The target was VapC, a bacterial ribonuclease of the toxin-antitoxin type. The site was a mostly helical surface with an adjoining loop, where hydrophobic side chains lay among acidic and basic ones.

Target sequence: MIVLDTNVISELWKAEPDPNVLAWIDAQMVETLYLSTITIAELRFRLATMPEGKRRTIYQDRLEREVLPAFSGRVLPFDLDASQAYAKLMAQAKEAGKAIGKVEGYIAATAAARGLTVATRDTGPFEAAGLSVINPWDVSQ

Starting minibinder, 67 residues: MLRFYFRFTREDAEELKEKLKEKYGDRFQAKIIEAPGPGGPYWSLEIYSGVKFTKEDEDLVIDNAEP

Folding the sequences together gives this model.
């Protein structure tokens, strides 16, 4: 069971995604893949700041009418269990002198509360949080 | 579903493939895929090559795609 970080979803929206990322995502069973509501918020915010037009419409339709329905039942909220995990992992990182951004911390806490692995390009923050991490850009099949 | 394809008319897919083939030569390998869609069939470009698209290439794809 794997939580996809925002940069994995963004890669799949490119006209020519990285071949390693494509091979990795194609090898997964879609039922094992999860999203955080924090990732959905980031994507929605990014699209909301785009100028109105064809490009914004294309990406909004992909997110709202294709991606979200495909992950129905597999979008993880930031709940009370995640809030407790957040306090723990952020306090431990602070004691270790490691910086974790708030957004990465919320995603990490959501994954940690459920014992899930994170798939991301930017492994440092999630490793600092003590999570199991996969980088699809560096995995070969 | 998780693999995201841009949608085109048949004519636009053919033209896009031809433009990218002209730019990249034999390094660009792709096929045009017909698939059913909400307004009838749409056409997409499945790319097999490892060429690294520039920002200009990305914009060309997106600006010619259907919603």
């Amino acid at each position: 069971m794997i939580v996809l970080d925002t940069n994995v979803i963004s890669e799949l929206w490119k006209a020519e995604p990285d071949p390693n990322v494509l091979a990795w995502i194609d090898a997964q069973m879609v039922e094992t893949l999860y999203l955080s509501t924090i990732t959905i918020a980031e994507l929605r915010f990014r699209l909301a700041t785009m100028p109105e037009g064809k490009r914004r419409t294309i990406y909004q339709d992909r997110l709202e009418r294709e991606v979200l329905p495909a992950f129905s039942g597999r979008v993880l909220p930031f709940d009370l269990d995640a809030s407790q995990a957040y306090a723990k992992l952020m306090a431990q990182a602070k004691e270790a002198g490691k910086a974790i951004g708030k957004v990465e911390g919320y995603i990490a806490a959501t994954a940690a509360a459920r014992g899930l692995t994170v798939a991301t390009r930017d492994t440092g923050p999630f490793e600092a949080a003590g999570l199991s991490v996969i980088n699809p850009w560096d995995v070969s099949q | 579903m998780l693999r995201f394809y841009f949608r085109f008319t048949r004519e636009d897919a053919e033209e896009l493939k031809e433009k990218l083939k002209e730019k990249y030569g034999d390094r660009f390998q792709a096929k045009i895929i017909e698939a059913p869609g909400p307004g009838g069939p749409y056409w997409s470009l499945e790319i097999y090559s490892g060429v690294k698209f520039t920002k200009e290439d990305e914009d060309l794809v997106i600006d010619n795609a259907e919603p």

All structures and binding effects here were computed, and none was measured. Each candidate was made from the template, meaning the best design up to that point, and every mutation was in the binder.

The first candidate was p.Leu2Ile + p.Phe4Asp + p.Ser49Leu. In the binder's N-terminal loop, Leu2 lay against target Ile25, Val30 and Phe71, and Phe4 against target Trp13 and Arg62. Ser49, in a later loop, grazed target Glu16. This variant was predicted to bind more weakly than the template. It could not be placed reliably, plausibly because aspartate put a charge where an aromatic ring had covered tryptophan.

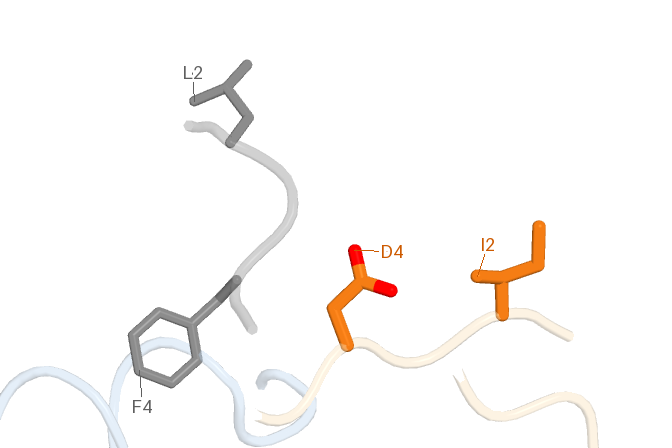
The p.Phe4Asp and p.Leu2Ile sites, old binder overlaid on the new pose, with old side chains gray and new ones orange; target residues, blue in close-ups, are too distant to appear. Here and below, any dashes link polar atoms that lie close in one sampled model; only those that persist from model to model count as bonds in the text.

Next came p.Tyr5His + p.Phe53Leu. Binder Tyr5 made a backbone hydrogen bond to target Arg62, while loop residue Phe53 rested on target Ala15 and Glu16. Afterwards, the binder was expected to hold on more loosely than the template. No dependable pose emerged. Both side chains shrank, which may have cost packing, but neither could be singled out.

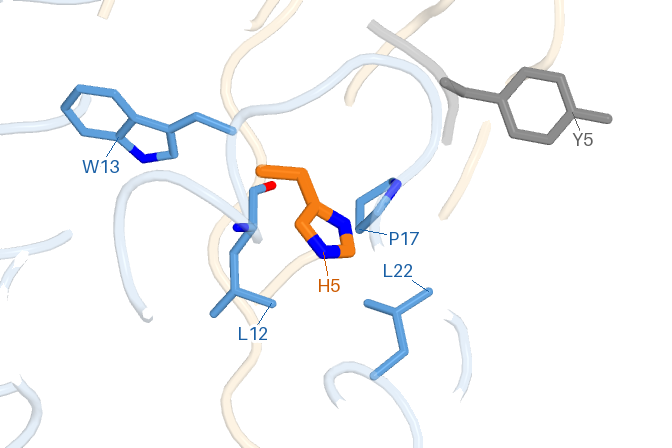
The p.Tyr5His site, old binder overlaid on the new pose, with target Leu12, Trp13, Pro17 and Leu22.

The third candidate, p.Arg7Asn + p.Glu58Met, changed two charged residues. Binder Arg7 formed a salt bridge with target Glu66, and Glu58, in the binder's second helix, touched target Ala15 and hydrogen-bonded to its backbone. Predicted binding deteriorated, and the pose was uncertain. Methionine is a poor substitute for a carboxylate as a hydrogen-bond acceptor, which offered one possible explanation.

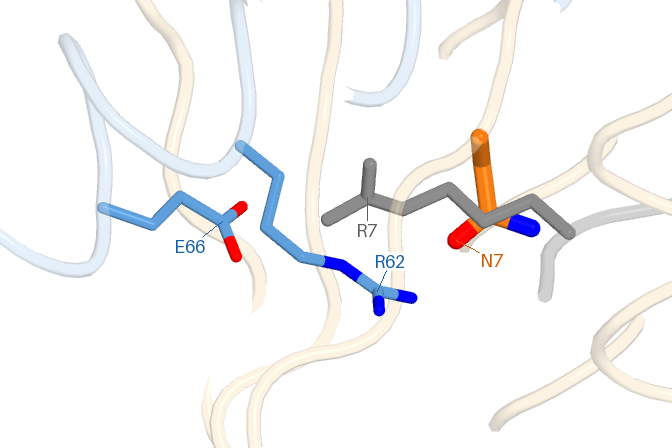
The p.Arg7Asn site with target Arg62 and Glu66.

In p.Leu2Glu + p.Phe4Met + p.Arg7Met, all the mutations fell in the N-terminal loop, at residues that met target Phe71, Trp13 and Glu66, respectively. The set was a computed loss for binding and gave no trustworthy contacts. Glutamate probably suited the hydrophobic patch around binder position 2 poorly, since burying a charge means stripping away its water.

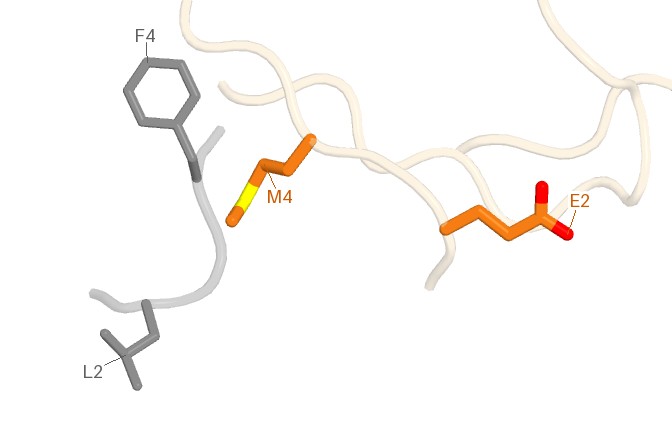
The p.Phe4Met and p.Leu2Glu sites, old binder overlaid on the new pose, with no target residue near enough to draw.

The fifth candidate was p.Met1Lys + p.Arg7Lys + p.Asn64Tyr. Binder Met1 had no consistent partner, Arg7 paired with target Glu66, and Asn64, in the second helix, brushed target Lys54. The variant was predicted to bind far tighter and became the template.

Lys1 now lay against target Asp26 and formed a salt bridge with it, whereas Lys7 kept no lasting contact and Tyr64 still only brushed target Lys54. Elsewhere, binder Val51 and Phe53 gained backbone hydrogen bonds to target Glu16, and Ile62 gained one to target Lys54, although Asp63 lost its salt bridge with target Arg55. The new charge pair and better backbone seating may both have helped, but no single mutation could take the credit. The salt bridge from position 7 was evidently dispensable in this combination.

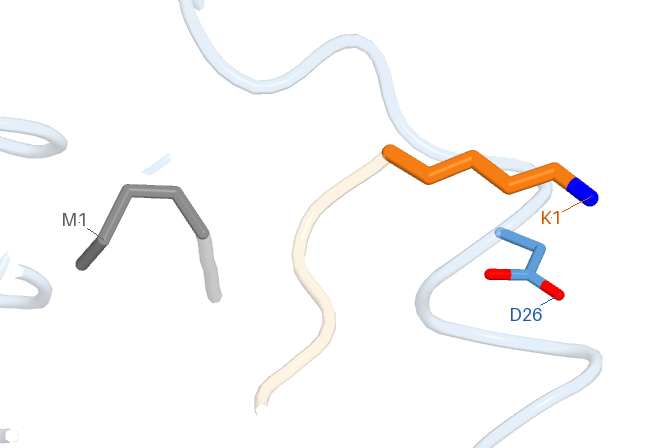
The p.Met1Lys site, old binder overlaid on the new pose, with target Asp26.

With those three mutations carried forward, p.Phe6Glu + p.Phe53Lys replaced two loop aromatics. Phe6 sat against target Ala15, Ile58 and Tyr59, and Phe53 against target Ala15 and Glu16. The modelled hold was far looser than the template's, with no settled pose. Two nonpolar contacts had been exchanged for charges, and the surface facing position 6 seemed especially unsuited to a carboxylate.

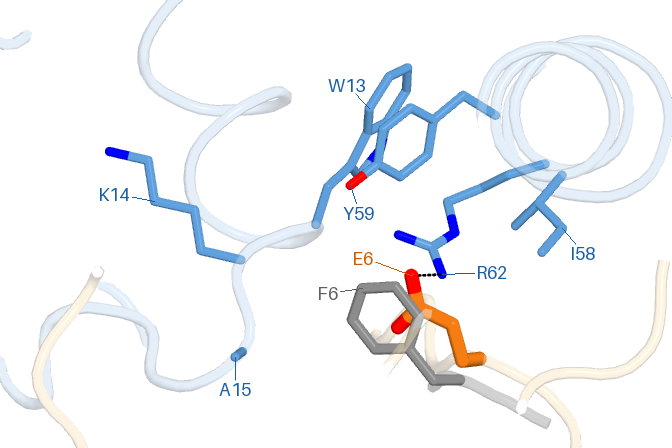
The p.Phe6Glu site with target Trp13, Ala15, Ile58, Tyr59 and Arg62.

Candidate seven combined p.Ile47Met + p.Gly50His + p.Ile62Glu. Ile47, on the binder's second strand, contacted target Glu16, which Gly50 only skimmed. Helical Ile62 leaned on target Arg55 and Tyr59. Computed binding deteriorated sharply, and the placement was unreliable. Glutamate might have paired with the arginine, but it probably could not replace isoleucine's nonpolar packing.

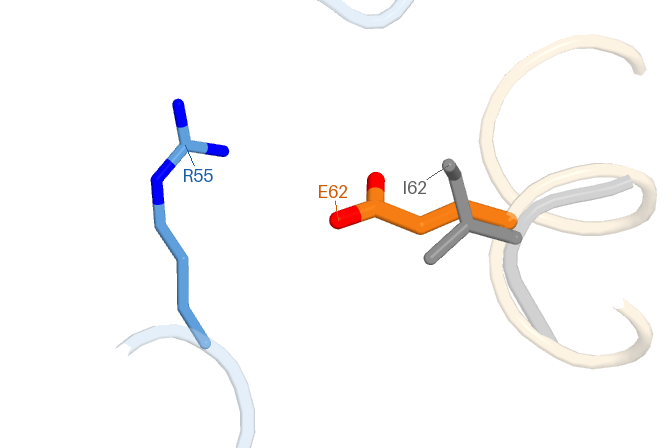
The p.Ile62Glu site, old binder overlaid on the new pose, with target Arg55.

Then came p.Lys52Asn + p.Pro67Glu. Binder Lys52 hardly reached target Glu16, and the C-terminal Pro67 rested on target Lys54 and Thr57. The pair was predicted to be roughly binding-neutral, so the template stayed. Asn52 made a backbone hydrogen bond to target Glu16, and Glu67 kept proline's neighbours. These positions appeared tolerant, and the added bond brought no clear benefit.

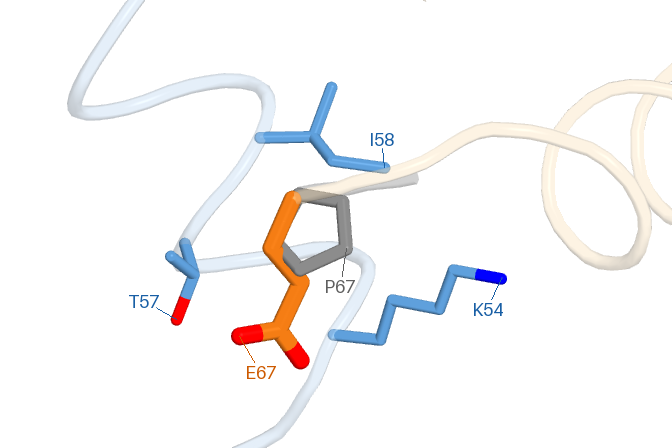
The p.Pro67Glu site with target Lys54, Thr57 and Ile58.

The ninth candidate, p.Gly50Trp + p.Phe53Asn, altered the loop facing target Glu16. Gly50 made glancing contact with that residue, while Phe53 packed against it and bonded to it through the backbone. The variant was expected to bind far more weakly than the template, and no convincing pose formed. Tryptophan may have crowded the loop, or asparagine may have supplied too little nonpolar surface at position 53.

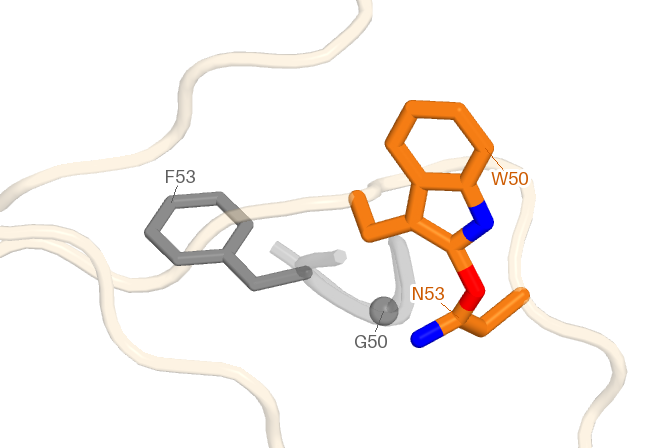
The p.Phe53Asn and p.Gly50Trp sites, old binder overlaid on the new pose, with no target residue within drawing range.

In p.Leu2Arg + p.Tyr5Gln + p.Asp63Asn, the outgoing Leu2 nestled among target Leu12, Ile25 and Phe71. Binder Tyr5 and Asp63 made backbone hydrogen bonds to target Arg62 and Lys54, respectively. The predicted grip was much looser than the template's, leaving the new contacts unresolved. Backbone bonds can survive a side-chain swap, so arginine in the hydrophobic patch was the likeliest suspect.

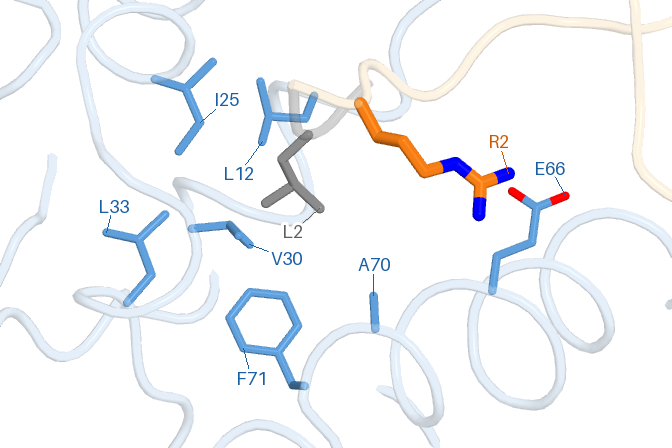
The p.Leu2Arg site with target residues including Leu12, Ile25, Val30 and Phe71.

Candidate eleven was p.Gly50Asn + p.Phe53Leu. Gly50 lay just within reach of target Glu16, and Phe53 covered target Ala15 and Glu16. Predicted binding improved, and both mutations were carried forward in a new template.

Asn50 made a backbone hydrogen bond to target Glu16 and reached target Pro19. Leu53 kept both the backbone bond and the packing at target Glu16, but no longer touched target Ala15. Leucine apparently offered enough nonpolar bulk here without a ring. The added contacts made Asn50 an attractive explanation, though it was not tested alone. The same p.Phe53Leu had been part of the second candidate's predicted loss, a reminder that a group's result need not apply to each member.

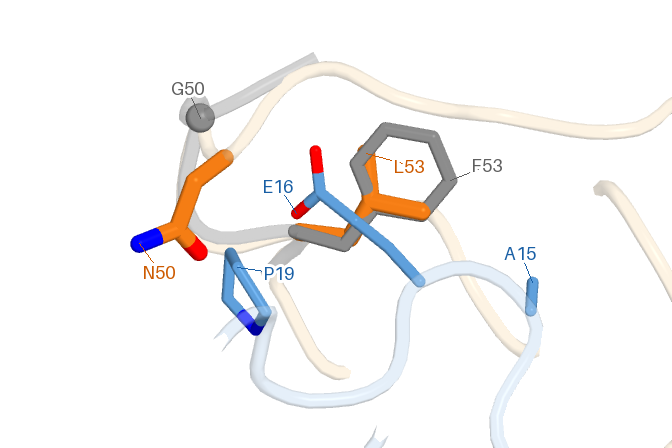
The p.Phe53Leu and p.Gly50Asn sites with target Ala15, Glu16 and Pro19.

Next was p.Leu2Tyr + p.Leu53Arg + p.Asp63Asn. Leu2 occupied the patch around target Ile25, Leu53 lay on target Glu16, and Asp63 had its backbone bond to target Lys54. This was a large computed loss for binding, without a credible pose. Tyrosine may have been too bulky or polar for the patch, and any attraction between the new arginine and target Glu16 failed to compensate.

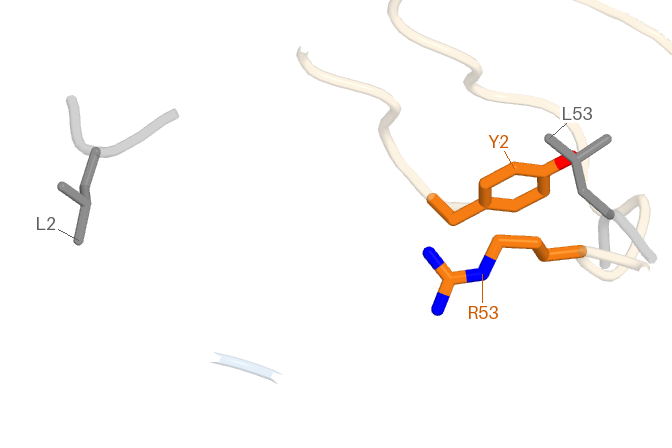
The p.Leu2Tyr and p.Leu53Arg sites, old binder overlaid on the new pose, with no target residue close enough to show.

The thirteenth candidate was p.Phe4Thr + p.Val51Arg + p.Ile62Arg. Phe4 was now surrounded by target Leu12, Trp13, Arg62, Glu66 and Val67. Binder Val51 had a backbone bond to target Glu16, and binder Ile62 packed against target Arg55 and Tyr59. The variant was predicted to bind far more weakly than the template, and its position was uncertain. Threonine probably underfilled the ring's space, while the binder's new Arg62 risked repulsion from target Lys54 and Arg55.

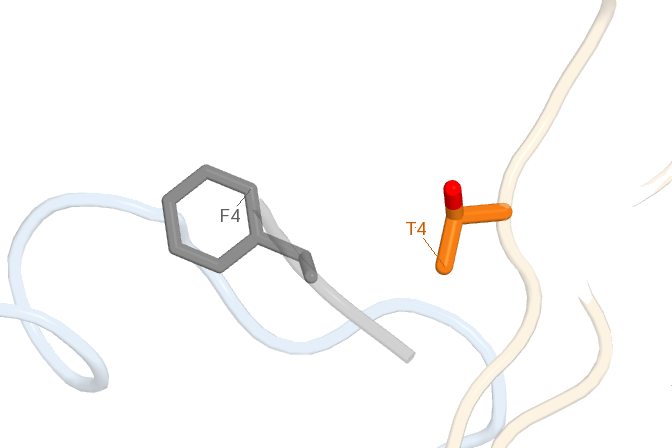
The p.Phe4Thr site, old binder overlaid on the new pose, with no target residue near enough to draw.

In p.Phe6Tyr + p.Trp43Tyr + p.Pro67Val, the original Phe6 touched target Ala15, Ile58, Tyr59 and Arg62. Binder Trp43, on the second strand, had no stable target partner, and Pro67 met target Lys54. The modelled hold was far looser than the template's. With no reliable pose, contacts could not explain why. An added hydroxyl might have fitted badly at position 6, or losing tryptophan might have disturbed the binder's own fold.

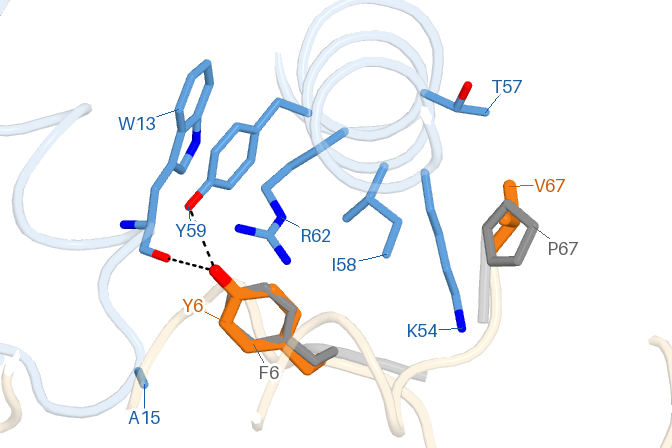
The p.Phe6Tyr and p.Pro67Val sites with target residues including Ala15, Lys54, Ile58 and Tyr59.

Candidate fifteen, p.Phe6Ser + p.Asp59Asn, changed the ring beside target Ile58 and Tyr59, along with a helical aspartate that formed a salt bridge with target Arg55. Expected binding deteriorated greatly, and no firm placement emerged. Serine removed most of the hydrophobic bulk and asparagine removed the charge, so either could have been responsible.

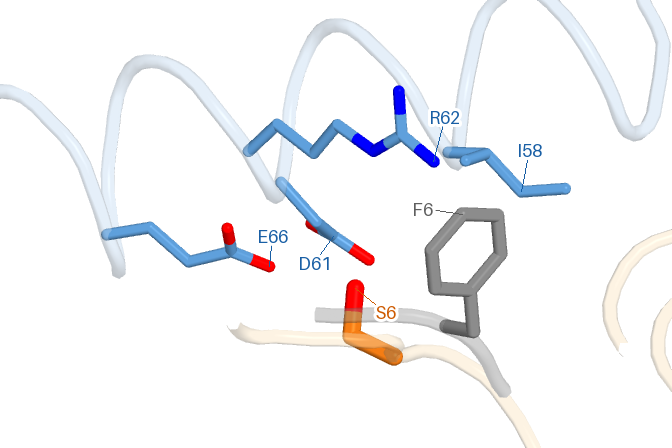
The p.Phe6Ser site, old binder overlaid on the new pose, with target Ile58, Asp61, Arg62 and Glu66.

Then came p.Phe4Arg + p.Tyr5Arg + p.Asn50Asp. Binder Phe4 and Tyr5 both engaged target Arg62, through packing and a backbone bond respectively, while Asn50 met target Glu16 and Pro19. The combination was a heavy predicted loss for binding, with no dependable pose. Like charges may have clashed twice, with the arginines facing target Arg62 and the aspartate facing target Glu16.

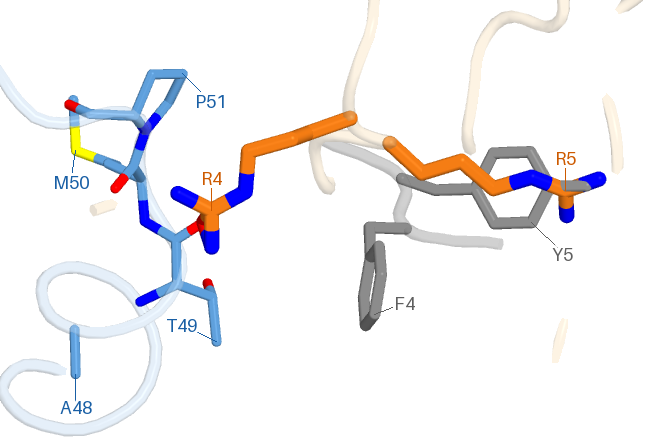
The p.Phe4Arg and p.Tyr5Arg sites, old binder overlaid on the new pose, with target Ala48, Thr49, Met50 and Pro51.

The seventeenth candidate was p.Phe4Tyr + p.Phe6Tyr + p.Asn50His. Phe4 lay by target Trp13, Phe6 by target Ile58, and Asn50 by target Glu16. The variant was computed to bind much more weakly than the template and could not be positioned with confidence. Both rings survived, suggesting that their surroundings did not welcome hydroxyls, although the histidine could also have been at fault.

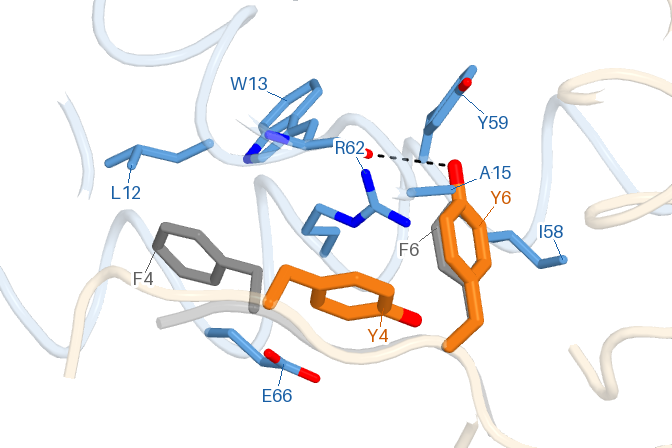
The p.Phe6Tyr and p.Phe4Tyr sites with target residues including Leu12, Trp13, Ile58, Tyr59 and Arg62.

In p.Phe6Glu + p.Asn50Glu + p.Glu58Thr, the outgoing Phe6 and Glu58 both met target Ala15, one by packing and the other by bonding to its backbone. Asn50 had its backbone bond to target Glu16. The binder was predicted to hold on far more loosely than the template, and its contacts were unclear. The new glutamates probably faced unfavorable hydrophobic and acidic surroundings, and threonine may have been too short to keep the bond to target Ala15.

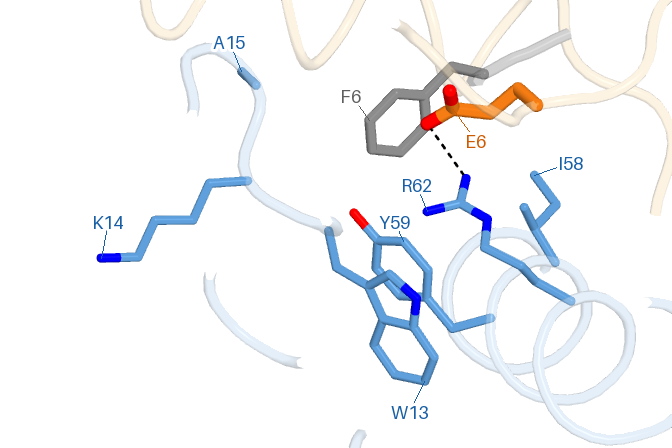
The p.Phe6Glu site with target Trp13, Lys14, Ala15, Ile58, Tyr59 and Arg62.

Candidate nineteen was p.Leu53Lys + p.Ile62Leu. Leu53 rested on target Glu16 and made a backbone bond to it. Ile62 lay against target Arg55 and Tyr59, with a backbone bond to target Lys54. Relative to the template, predicted binding deteriorated sharply.

Leu62 kept the same partners, and Lys53 still touched target Glu16 but traded the backbone bond for a salt bridge. Binder Asn50 also lost its backbone bond to that glutamate, Leu2 lost contact with target Leu12, and Ile47 left target Ala15, which binder Glu58 now packed against. The salt bridge apparently did not make up for this wider shift, though either mutation could have caused it.

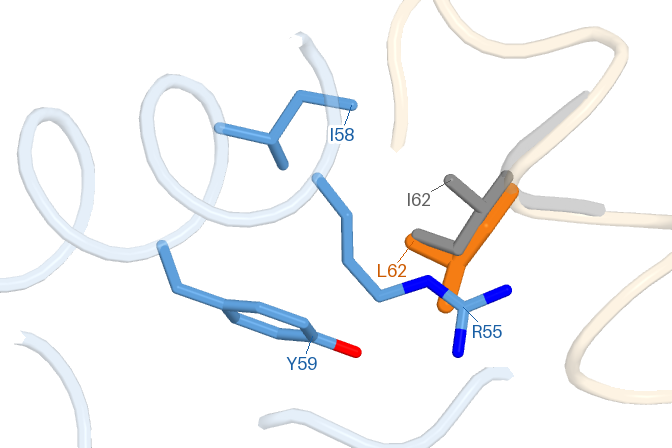
The p.Ile62Leu site with target Arg55, Ile58 and Tyr59.

The best design overall was the eleventh candidate, which carried p.Met1Lys + p.Arg7Lys + p.Gly50Asn + p.Phe53Leu + p.Asn64Tyr relative to the start. It was predicted to bind far better than the starting design, with a confidently modelled interface.

Final sequence: KLRFYFKFTREDAEELKEKLKEKYGDRFQAKIIEAPGPGGPYWSLEIYSNVKLTKEDEDLVIDYAEP

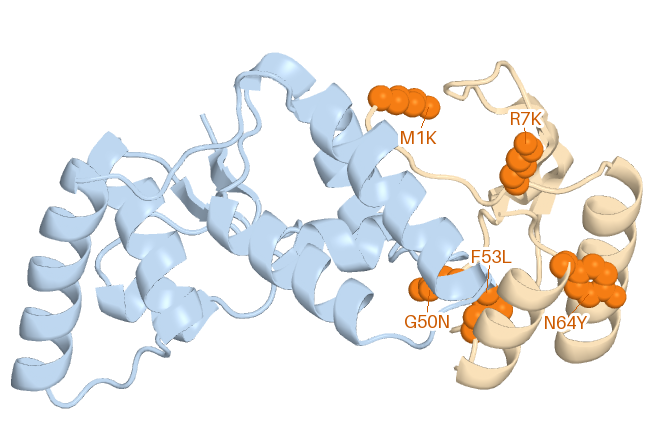
The final complex, with the target pale blue, the binder pale orange and side chains that differ from the start as orange spheres.

Taken together, the predictions favored a binder that laid Leu2, Phe4 and Phe6 on the hydrophobic surface formed by target Leu12, Trp13, Ile25, Ile58, Tyr59 and Phe71. Every candidate that changed one of those three fared worse, even with isoleucine or tyrosine, although other mutations always came along. Beside them, basic residues at binder positions 1 and 3 suited target Asp26, while position 7 needed no salt bridge.

Around target Glu16, the predictions favored backbone hydrogen bonds from binder residues 50 to 53, with asparagine at 50 and a nonpolar side chain at 53. In the binder's second helix, they favored keeping Glu58 for the backbone of target Ala15, Asp59 for target Arg55, and Ile62 for packing against target Arg55 and Tyr59. The things to avoid, as far as grouped mutations could show, were charged or polar groups at the hydrophobic anchors, acidic or bulky residues at position 50, and charges at 53 or 62, even where a salt bridge looked available.